# Fitting a helical minibinder to a surface of RNA polymerase I

The site posed a problem of mixed chemistry: a binder had to cover hydrophobic side chains on a set of strands while also accommodating the arginines, acidic residues and polar loops around them. The target was RNA polymerase I from Lichtheimiaceae, possibly just one domain of it.

Target sequence: MQQSSNKNILLSDLFRIKDIDPNGKRFDRVSRLVGKSETYEMTVLLDYNSEIYPLEINEKVSIVLASSLSLEAKSEAGNADGNEARESWRERAPGEHDLSDEYEYVMFGKVYRYEDSNPGVDEVGKSVAVYISFGGLLMCLDGDCRHLEPLTVGEHVYLLMRK

Starting binder sequence: MDPFDILFEAKNKALREGMSQEEAEEYLKEVYEELYAKIEDPEEKQNLYNLYEWLLVIIALKHQ

Modelled complex:
Amino acid sequence: MQQSSNKNILLSDLFRIKDIDPNGKRFDRVSRLVGKSETYEMTVLLDYNSEIYPLEINEKVSIVLASSLSLEAKSEAGNADGNEARESWRERAPGEHDLSDEYEYVMFGKVYRYEDSNPGVDEVGKSVAVYISFGGLLMCLDGDCRHLEPLTVGEHVYLLMRK
Amino acid sequence: MDPFDILFEAKNKALREGMSQEEAEEYLKEVYEELYAKIEDPEEKQNLYNLYEWLLVIIALKHQ
């Protein structure tokens, strides 16, 4: 079922929800979660549509960031047209299955900032914060640079979640 | 300079200089209010406010 060569997965991790709307709820349809990775020293801060996808404190949610929804590795011909592959939203053909079929919640956005998580600390480059916008819904991932290295400023990504 | 970059740099300056949570929040608020007053587009104003609130949460998490 899982494809053996899945270069389109940039991050896949399980987060436990530590808090929801820590500064109070601002909008009826949007909540802000704070989560901590069950696997790594990593924290997520994420705006999401809580009307369609309600979540609760202490739930575990699988979060995936992917460069495409394709279940097949991108061809080298597609990579040769780099701009198209980088910027296209892939439209789903009728009856075609893609990565979103395995998940309950999907957003499309763009990585807009990648910075040192702890400015002023002498040990440079160990922890980074990556910021992504999904049409105004914001995400921050804060963790070890080795896990977040695949996320590149200016690139588009899909966020996929399931419980 | 982009107002969003200025706000991020304000948060980074507060962390780099070791401000307390209260000092960092006050500093960020001052920078935010100056930027907000200069922006005319309502959508950009709302996006700046949303970022400001996000950065307050990040500051609080860094001081835990």

The 64-residue binder met the site with two helices. Helix 1 lay against the target's Tyr112, Arg113, Glu115 and Pro119, while helix 3 ran from the target's Arg26 and Arg32 across Leu45 to Asp142. Every structure here was computed, and every gain, loss or tie was a prediction rather than a measurement. Each variant was made from the best design so far, called the working design, and compared with it.

(1) The first variant carried E53D/L61F, and its predicted affinity worsened. On helix 3, Glu53 had rested against the target's Arg26 and formed a salt bridge with Arg32; the shorter Asp kept only the bridge. Position 61, on becoming Phe, moved from the target's Val34 to Thr43. Either change could have been responsible, and neither was kept.

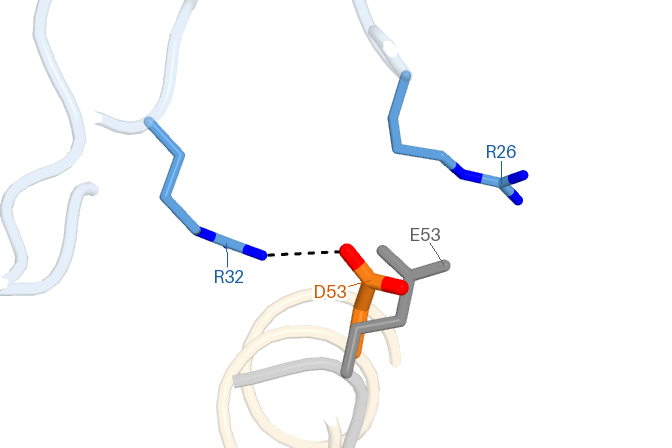
E53D beside the target's Arg26 and Arg32, with the old side chain in gray, the new one in orange and target residues in blue. Only one of the repeated predictions is pictured each time, with dashes for its possible hydrogen bonds; some don't hold up in repeat predictions, and the text doesn't count them.

(2) In the modelled complex, the E53M variant bound less favorably than the working design. Met only grazed the target's Asn23 and Arg32. It had given up both the salt bridge to Arg32 and the packing against Arg26, and the lack of any firm replacement probably explained the loss.

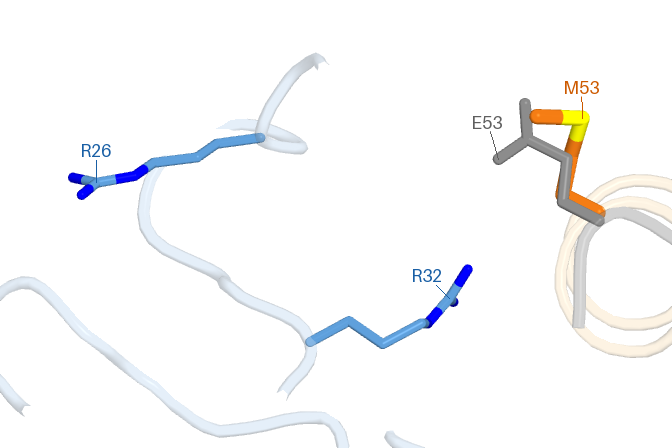
E53M with the target's Arg26 and Arg32.

(3) When F8Y/I58Q was introduced, binding was predicted to weaken greatly. No reliable binding pose emerged. Phe8 on helix 1 had nestled against the target's Tyr112, Arg113 and Tyr131, and Ile58 on helix 3 against Leu45 and Tyr131. Both mutations put polar groups into these packed contacts, a plausible cost that could not be divided between them.

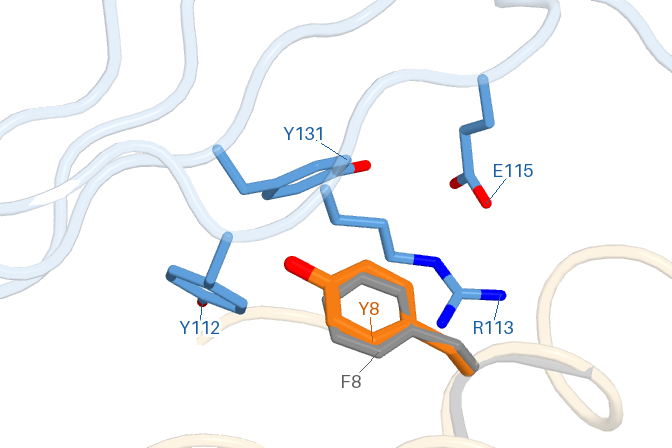
F8Y overlaid on the earlier design's pose, with the target's Tyr112, Arg113, Glu115 and Tyr131.

(4) As for K11V/K62D, the binder was expected to hold the target far more loosely, and its placement became uncertain. Lys11 on helix 1 had paired with the target's Glu115. Lys62, near the end of helix 3, had paired with Asp142 and hydrogen-bonded to Ser117 and Asn118. Val could form no salt bridge, and Asp would have set one negative charge against another.

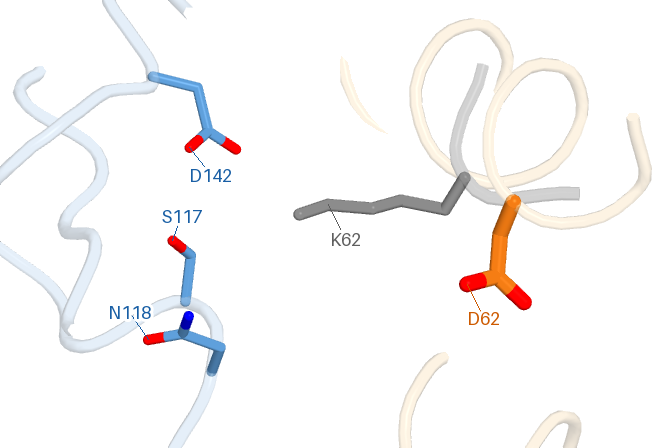
K62D with the target's Ser117, Asn118 and Asp142.

(5) Next came N50W, with predicted affinity maintained. Asn50 on helix 3 had hydrogen-bonded to the target's Arg32 and the backbone of Gly136. Trp instead lay against Phe27, Val30, Asp47 and Leu138, with a hydrogen bond to Asp47 and a backbone hydrogen bond to Arg32. The new contacts apparently only offset what was lost, and the working design kept Asn.

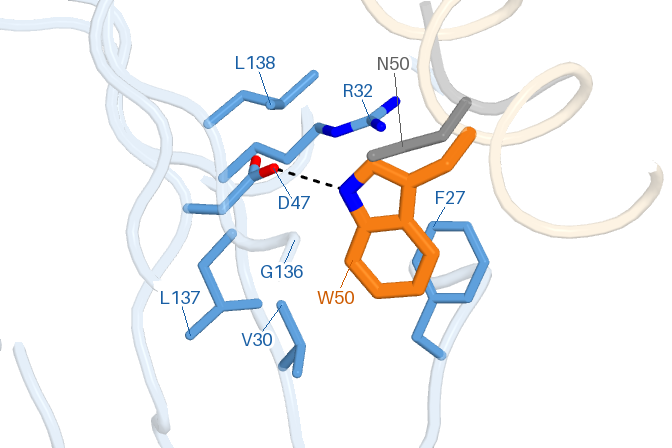
N50W among the target's Phe27, Val30, Arg32, Asp47, Gly136, Leu137 and Leu138.

(6) The F8L variant was modelled as binding far less favorably than the working design. It could not be placed on the target with confidence. Leu was still hydrophobic, so greasiness alone did not suffice here. The broad, flat ring of Phe8 probably fitted the target's Tyr112, Arg113 and Tyr131 in a way that a smaller, branched side chain could not.

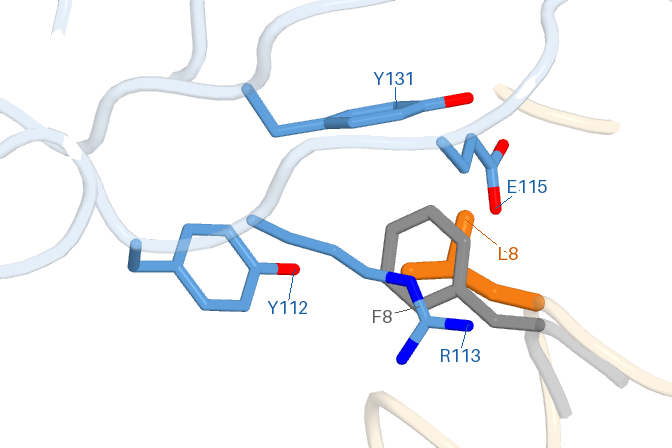
F8L with the target's Tyr112, Arg113, Glu115 and Tyr131.

(7) With Y49Q/K62S introduced, binding was predicted to weaken sharply, and no dependable pose was found. Gln removed the helix 3 ring that had leaned on the target's Arg26. Ser was uncharged and probably too short to reach Ser117, Asn118 and Asp142 as Lys62 had. This was another loss involving Lys62, though again alongside a second mutation.

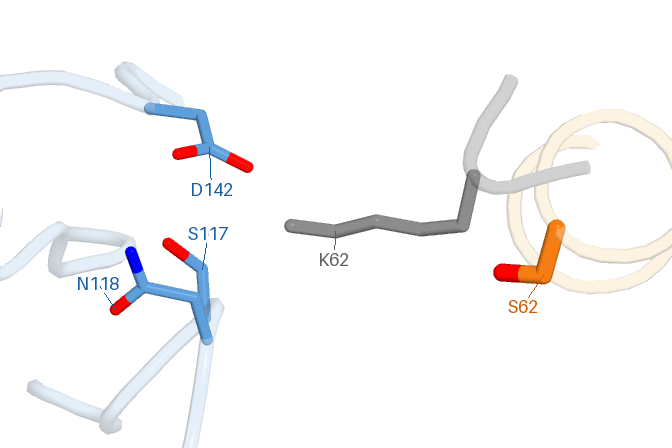
K62S with the target's Ser117, Asn118 and Asp142.

(8) For Y49F/E53D, the prediction was binding just like that of the working design. Phe49 made no lasting contact, whereas Tyr had touched the target's Arg26. Asp53, however, packed against Arg26 and formed salt bridges with both it and Arg32, so gain and loss may have cancelled. Asp53 had behaved differently in variant 1, suggesting that its effect depended on the accompanying mutation. The pair was not kept.

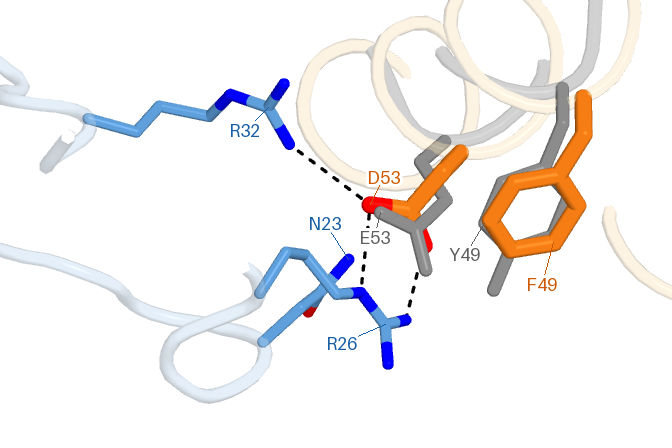
Y49F/E53D with the target's Asn23, Arg26 and Arg32.

(9) K11F followed, and predicted affinity worsened greatly. The model no longer settled on a trustworthy pose. Phe offered neither charge nor a hydrogen-bond donor to the target's Glu115, Lys11's former partner. Because this mutation stood alone, it suggested that the lysine mattered in its own right, consistent with variant 4.

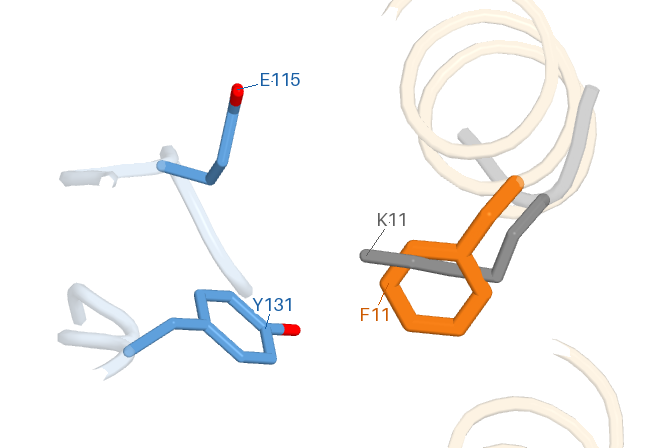
K11F with the target's Glu115 and Tyr131.

(10) In the calculations, the N12D/Q46E variant bound far less favorably than the working design and had no well-defined pose. Asn12 on helix 1 had hydrogen-bonded to the target's Glu115 and touched Pro119, while Gln46 on helix 3 had made no stable contact. Replacing an amide donor with a negative charge beside Glu115 was the likelier cause, although it was not isolated.

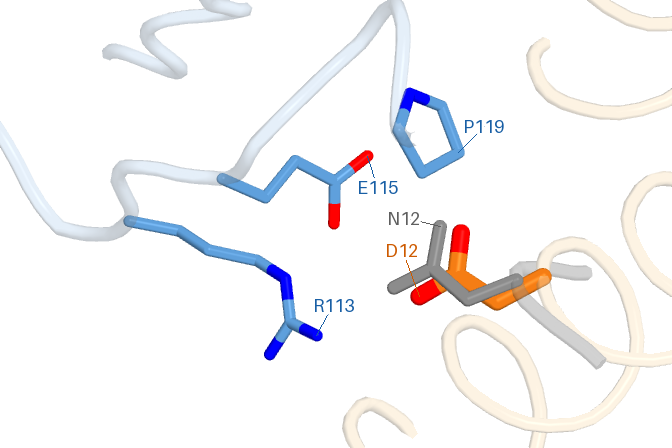
N12D with the target's Arg113, Glu115 and Pro119.

(11) When N50A was introduced, binding was expected to weaken. Ala barely reached the target's Arg32, and the hydrogen bonds to Arg32 and Gly136 disappeared. Together with the tie for Trp, this suggested that position 50 could contribute through different kinds of contact, but that a methyl group supplied too little.

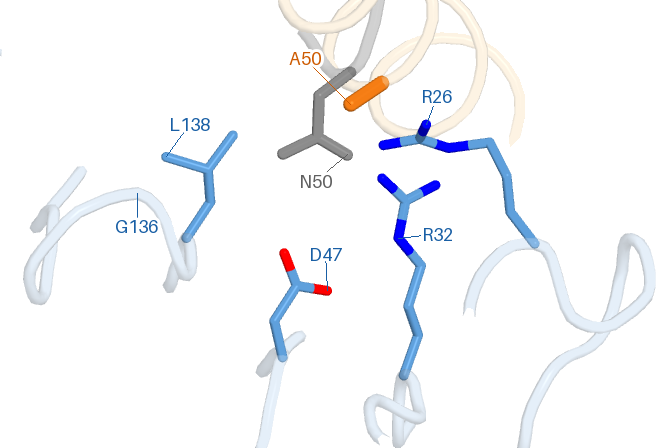
N50A with the target's Arg26, Arg32, Asp47, Gly136 and Leu138.

(12) As for R16Q/L51Y, binding was computed to be far looser, with no credible pose. Arg16 on helix 1 had lain against the target's Pro119, and Leu51 on helix 3 had only brushed Tyr112 and Leu138. Gln may have covered the proline less well, or Tyr may have crowded its surroundings, but these modest contacts did not clearly explain so large a loss.

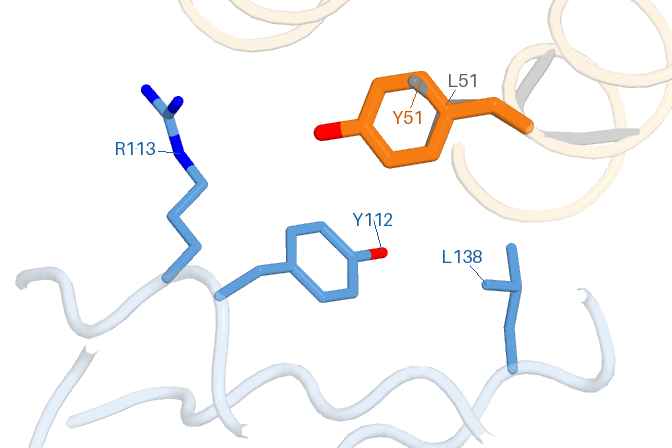
L51Y overlaid on the earlier design's pose, with the target's Tyr112, Arg113 and Leu138.

(13) The next mutation was Y49D, and predicted affinity improved. Where Tyr49 had simply packed against the target's Arg26, Asp formed a salt bridge with it. A complementary charge apparently served this loop arginine better than the ring had, offering something that the neutral Gln and Phe could not. This variant became the working design.

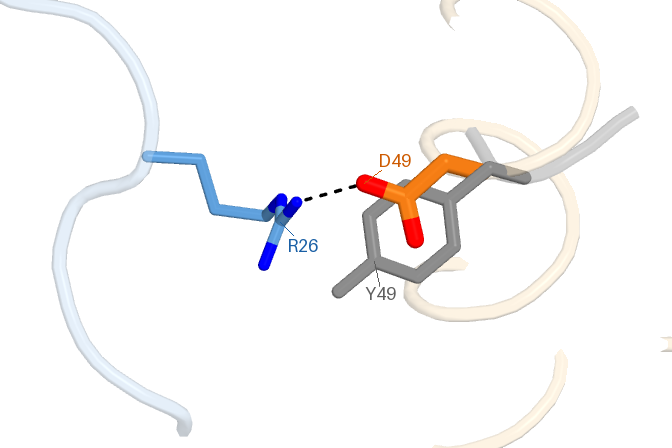
Y49D with the target's Arg26.

(14) In the modelled complex, the K62T variant bound far less favorably than the new working design. Thr made no sustained contact with the target, forfeiting the hydrogen bonds to Ser117 and Asn118 and the salt bridge to Asp142. This isolated a change at Lys62 and, in line with the Asp and Ser variants, implied a need for its reach and positive charge.

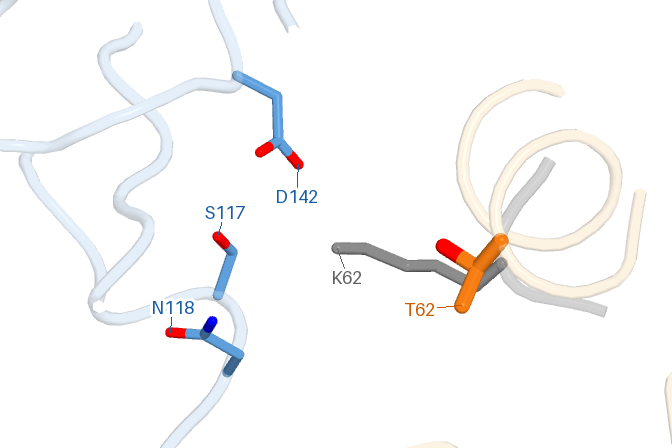
K62T with the target's Ser117, Asn118 and Asp142.

(15) With E53Y/W54F introduced, binding was predicted to improve greatly. Glu53 had by then been pairing with the target's Arg26; Tyr lost that salt bridge but kept the packing. Phe54, in the middle of helix 3, touched the same target residues as Trp had: Arg32, Leu45, Tyr131, Leu138, Met139 and Cys140. The contacts alone did not explain the gain. The smaller ring may have seated better, or Tyr may have suited an arginine already paired with Asp49. Neither mutation could be credited separately, and both entered the working design.

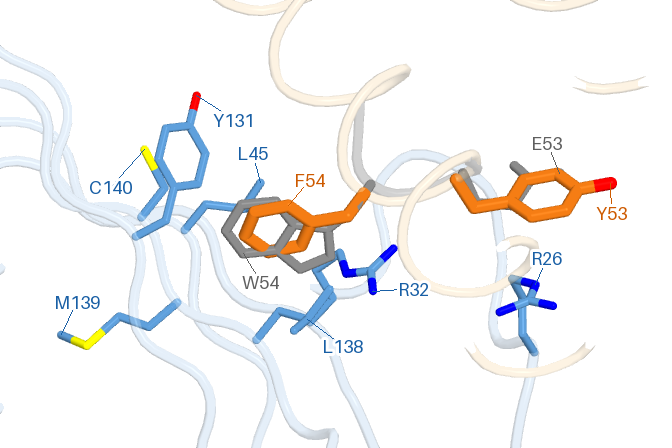
E53Y/W54F with the target's Arg26, Arg32, Leu45, Tyr131, Leu138, Met139 and Cys140.

(16) For Q46L/F54S, the prediction was a far looser hold on the target. Leu46 packed against the target's Phe27, which Gln had only skimmed, but Ser54 scarcely touched Arg32, Leu45 and Leu138. The binder's Asn50 traded a hydrogen bond with Arg26 for one with Asp47, and its Arg16 left Gly120. Stripping the ring from the hydrophobic patch probably dominated.

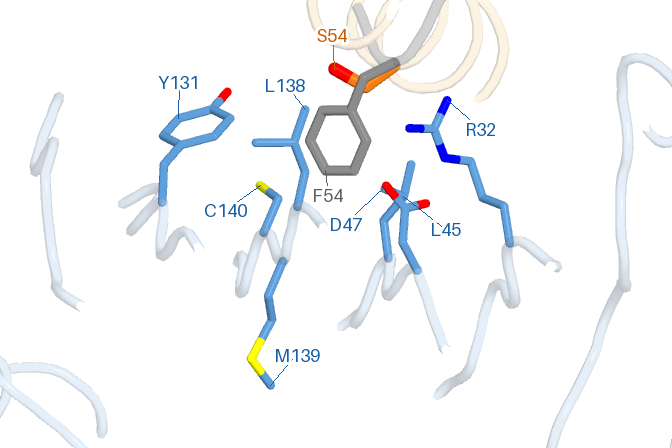
F54S with the target's Arg32, Leu45, Asp47, Tyr131, Leu138, Met139 and Cys140.

(17) V57W came next, and predicted affinity worsened markedly. Val57 on helix 3 had sat against the target's Pro22 and Leu45; Trp also reached Arg32, Leu33 and Val34. Other helix 3 residues gained contacts too, but Asn12, Leu15 and Arg16 on helix 1 all lost the target's Pro119. The bulky ring seemed to shift the binder, enlarging one contact area at the expense of another.

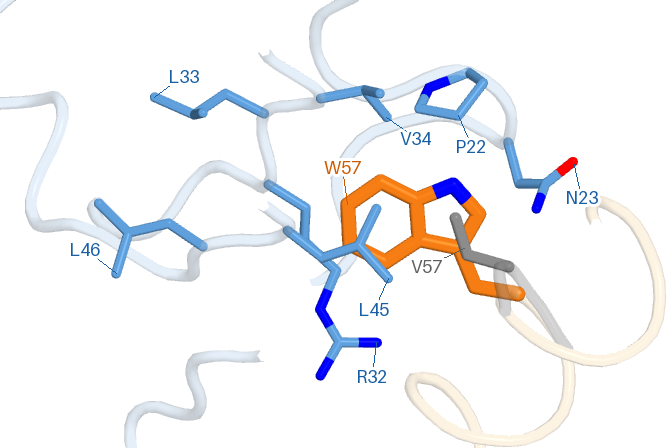
V57W with the target's Pro22, Asn23, Arg32, Leu33, Val34, Leu45 and Leu46.

(18) The Q46R variant was modelled as binding about as favorably as the working design. Arg made no persistent contact, so the faint touch on the target's Phe27 vanished, as did the hydrogen bond from the binder's Asn50 to Arg26. Position 46 appeared peripheral, and Gln was retained.

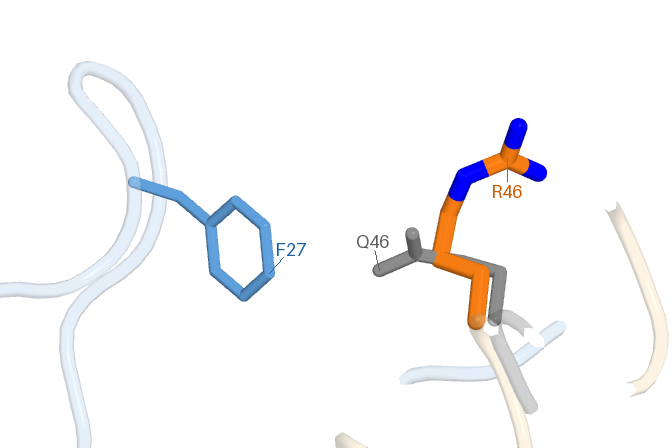
Q46R with the target's Phe27.

(19) When V57L was introduced, binding was expected to stay about the same. Leu kept the target's Pro22 and Leu45 and added Arg32. The binder's Leu61 gained Leu45, but its Ile58 lost Cys140 and its Glu9 came near the like-charged Glu115. The position apparently had room for a little extra bulk without rewarding it, and Val stayed.

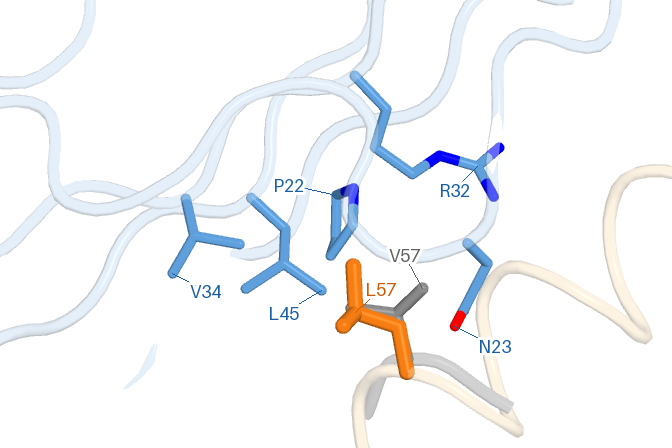
V57L with the target's Pro22, Asn23, Arg32, Val34 and Leu45.

The best design overall was variant 15, carrying Y49D/E53Y/W54F. It was predicted to bind far better than the starting design, with a confidently modelled interface.

Final binder sequence: MDPFDILFEAKNKALREGMSQEEAEEYLKEVYEELYAKIEDPEEKQNLDNLYYFLLVIIALKHQ

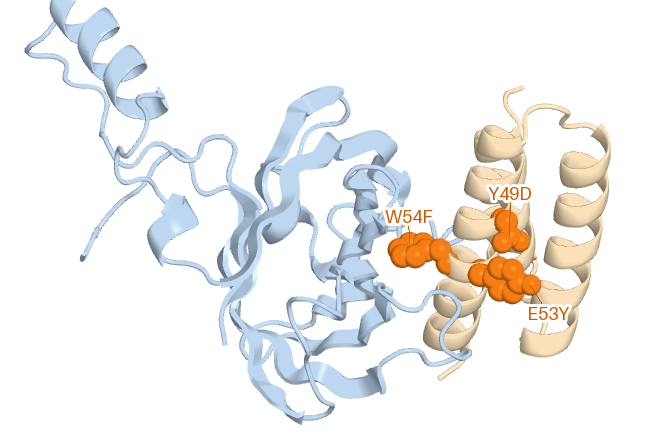
The final complex, with the target in pale blue, the binder in pale orange and side chains that differ from the start as orange spheres.

The predictions favored a hydrophobic center held between matched polar contacts. On helix 3, they favored Phe54 over the target's Leu45, Tyr131 and Leu138 to Cys140, backed by Ile58 and Leu61, with a modest aliphatic side chain such as Val or Leu at 57. Toward the target's Arg26, the preferred arrangement was an acidic Asp49, a side chain able to make real contacts at 50, and Tyr53, whose benefit was seen only together with Phe54. At the other end, the long, positive Lys62 was favored for reaching the target's Ser117, Asn118 and Asp142.

On helix 1, the predictions favored an aromatic Phe8 against the target's Tyr112, Arg113 and Tyr131, and a positive Lys11 beside Glu115. The binder's Asn12, Leu15 and Arg16 covered the target's Pro119, and its Asp5 and Glu9 paired with Arg113, though none of these was tested alone.

The models argued against replacing either of those lysines, exchanging Phe8 for Leu, trimming position 50 to Ala, placing Met at 53 or forcing Trp into 57. On the less direct evidence of paired mutations, they also disfavored small or polar residues in the hydrophobic center and acidic residues facing the target's Glu115 or Asp142.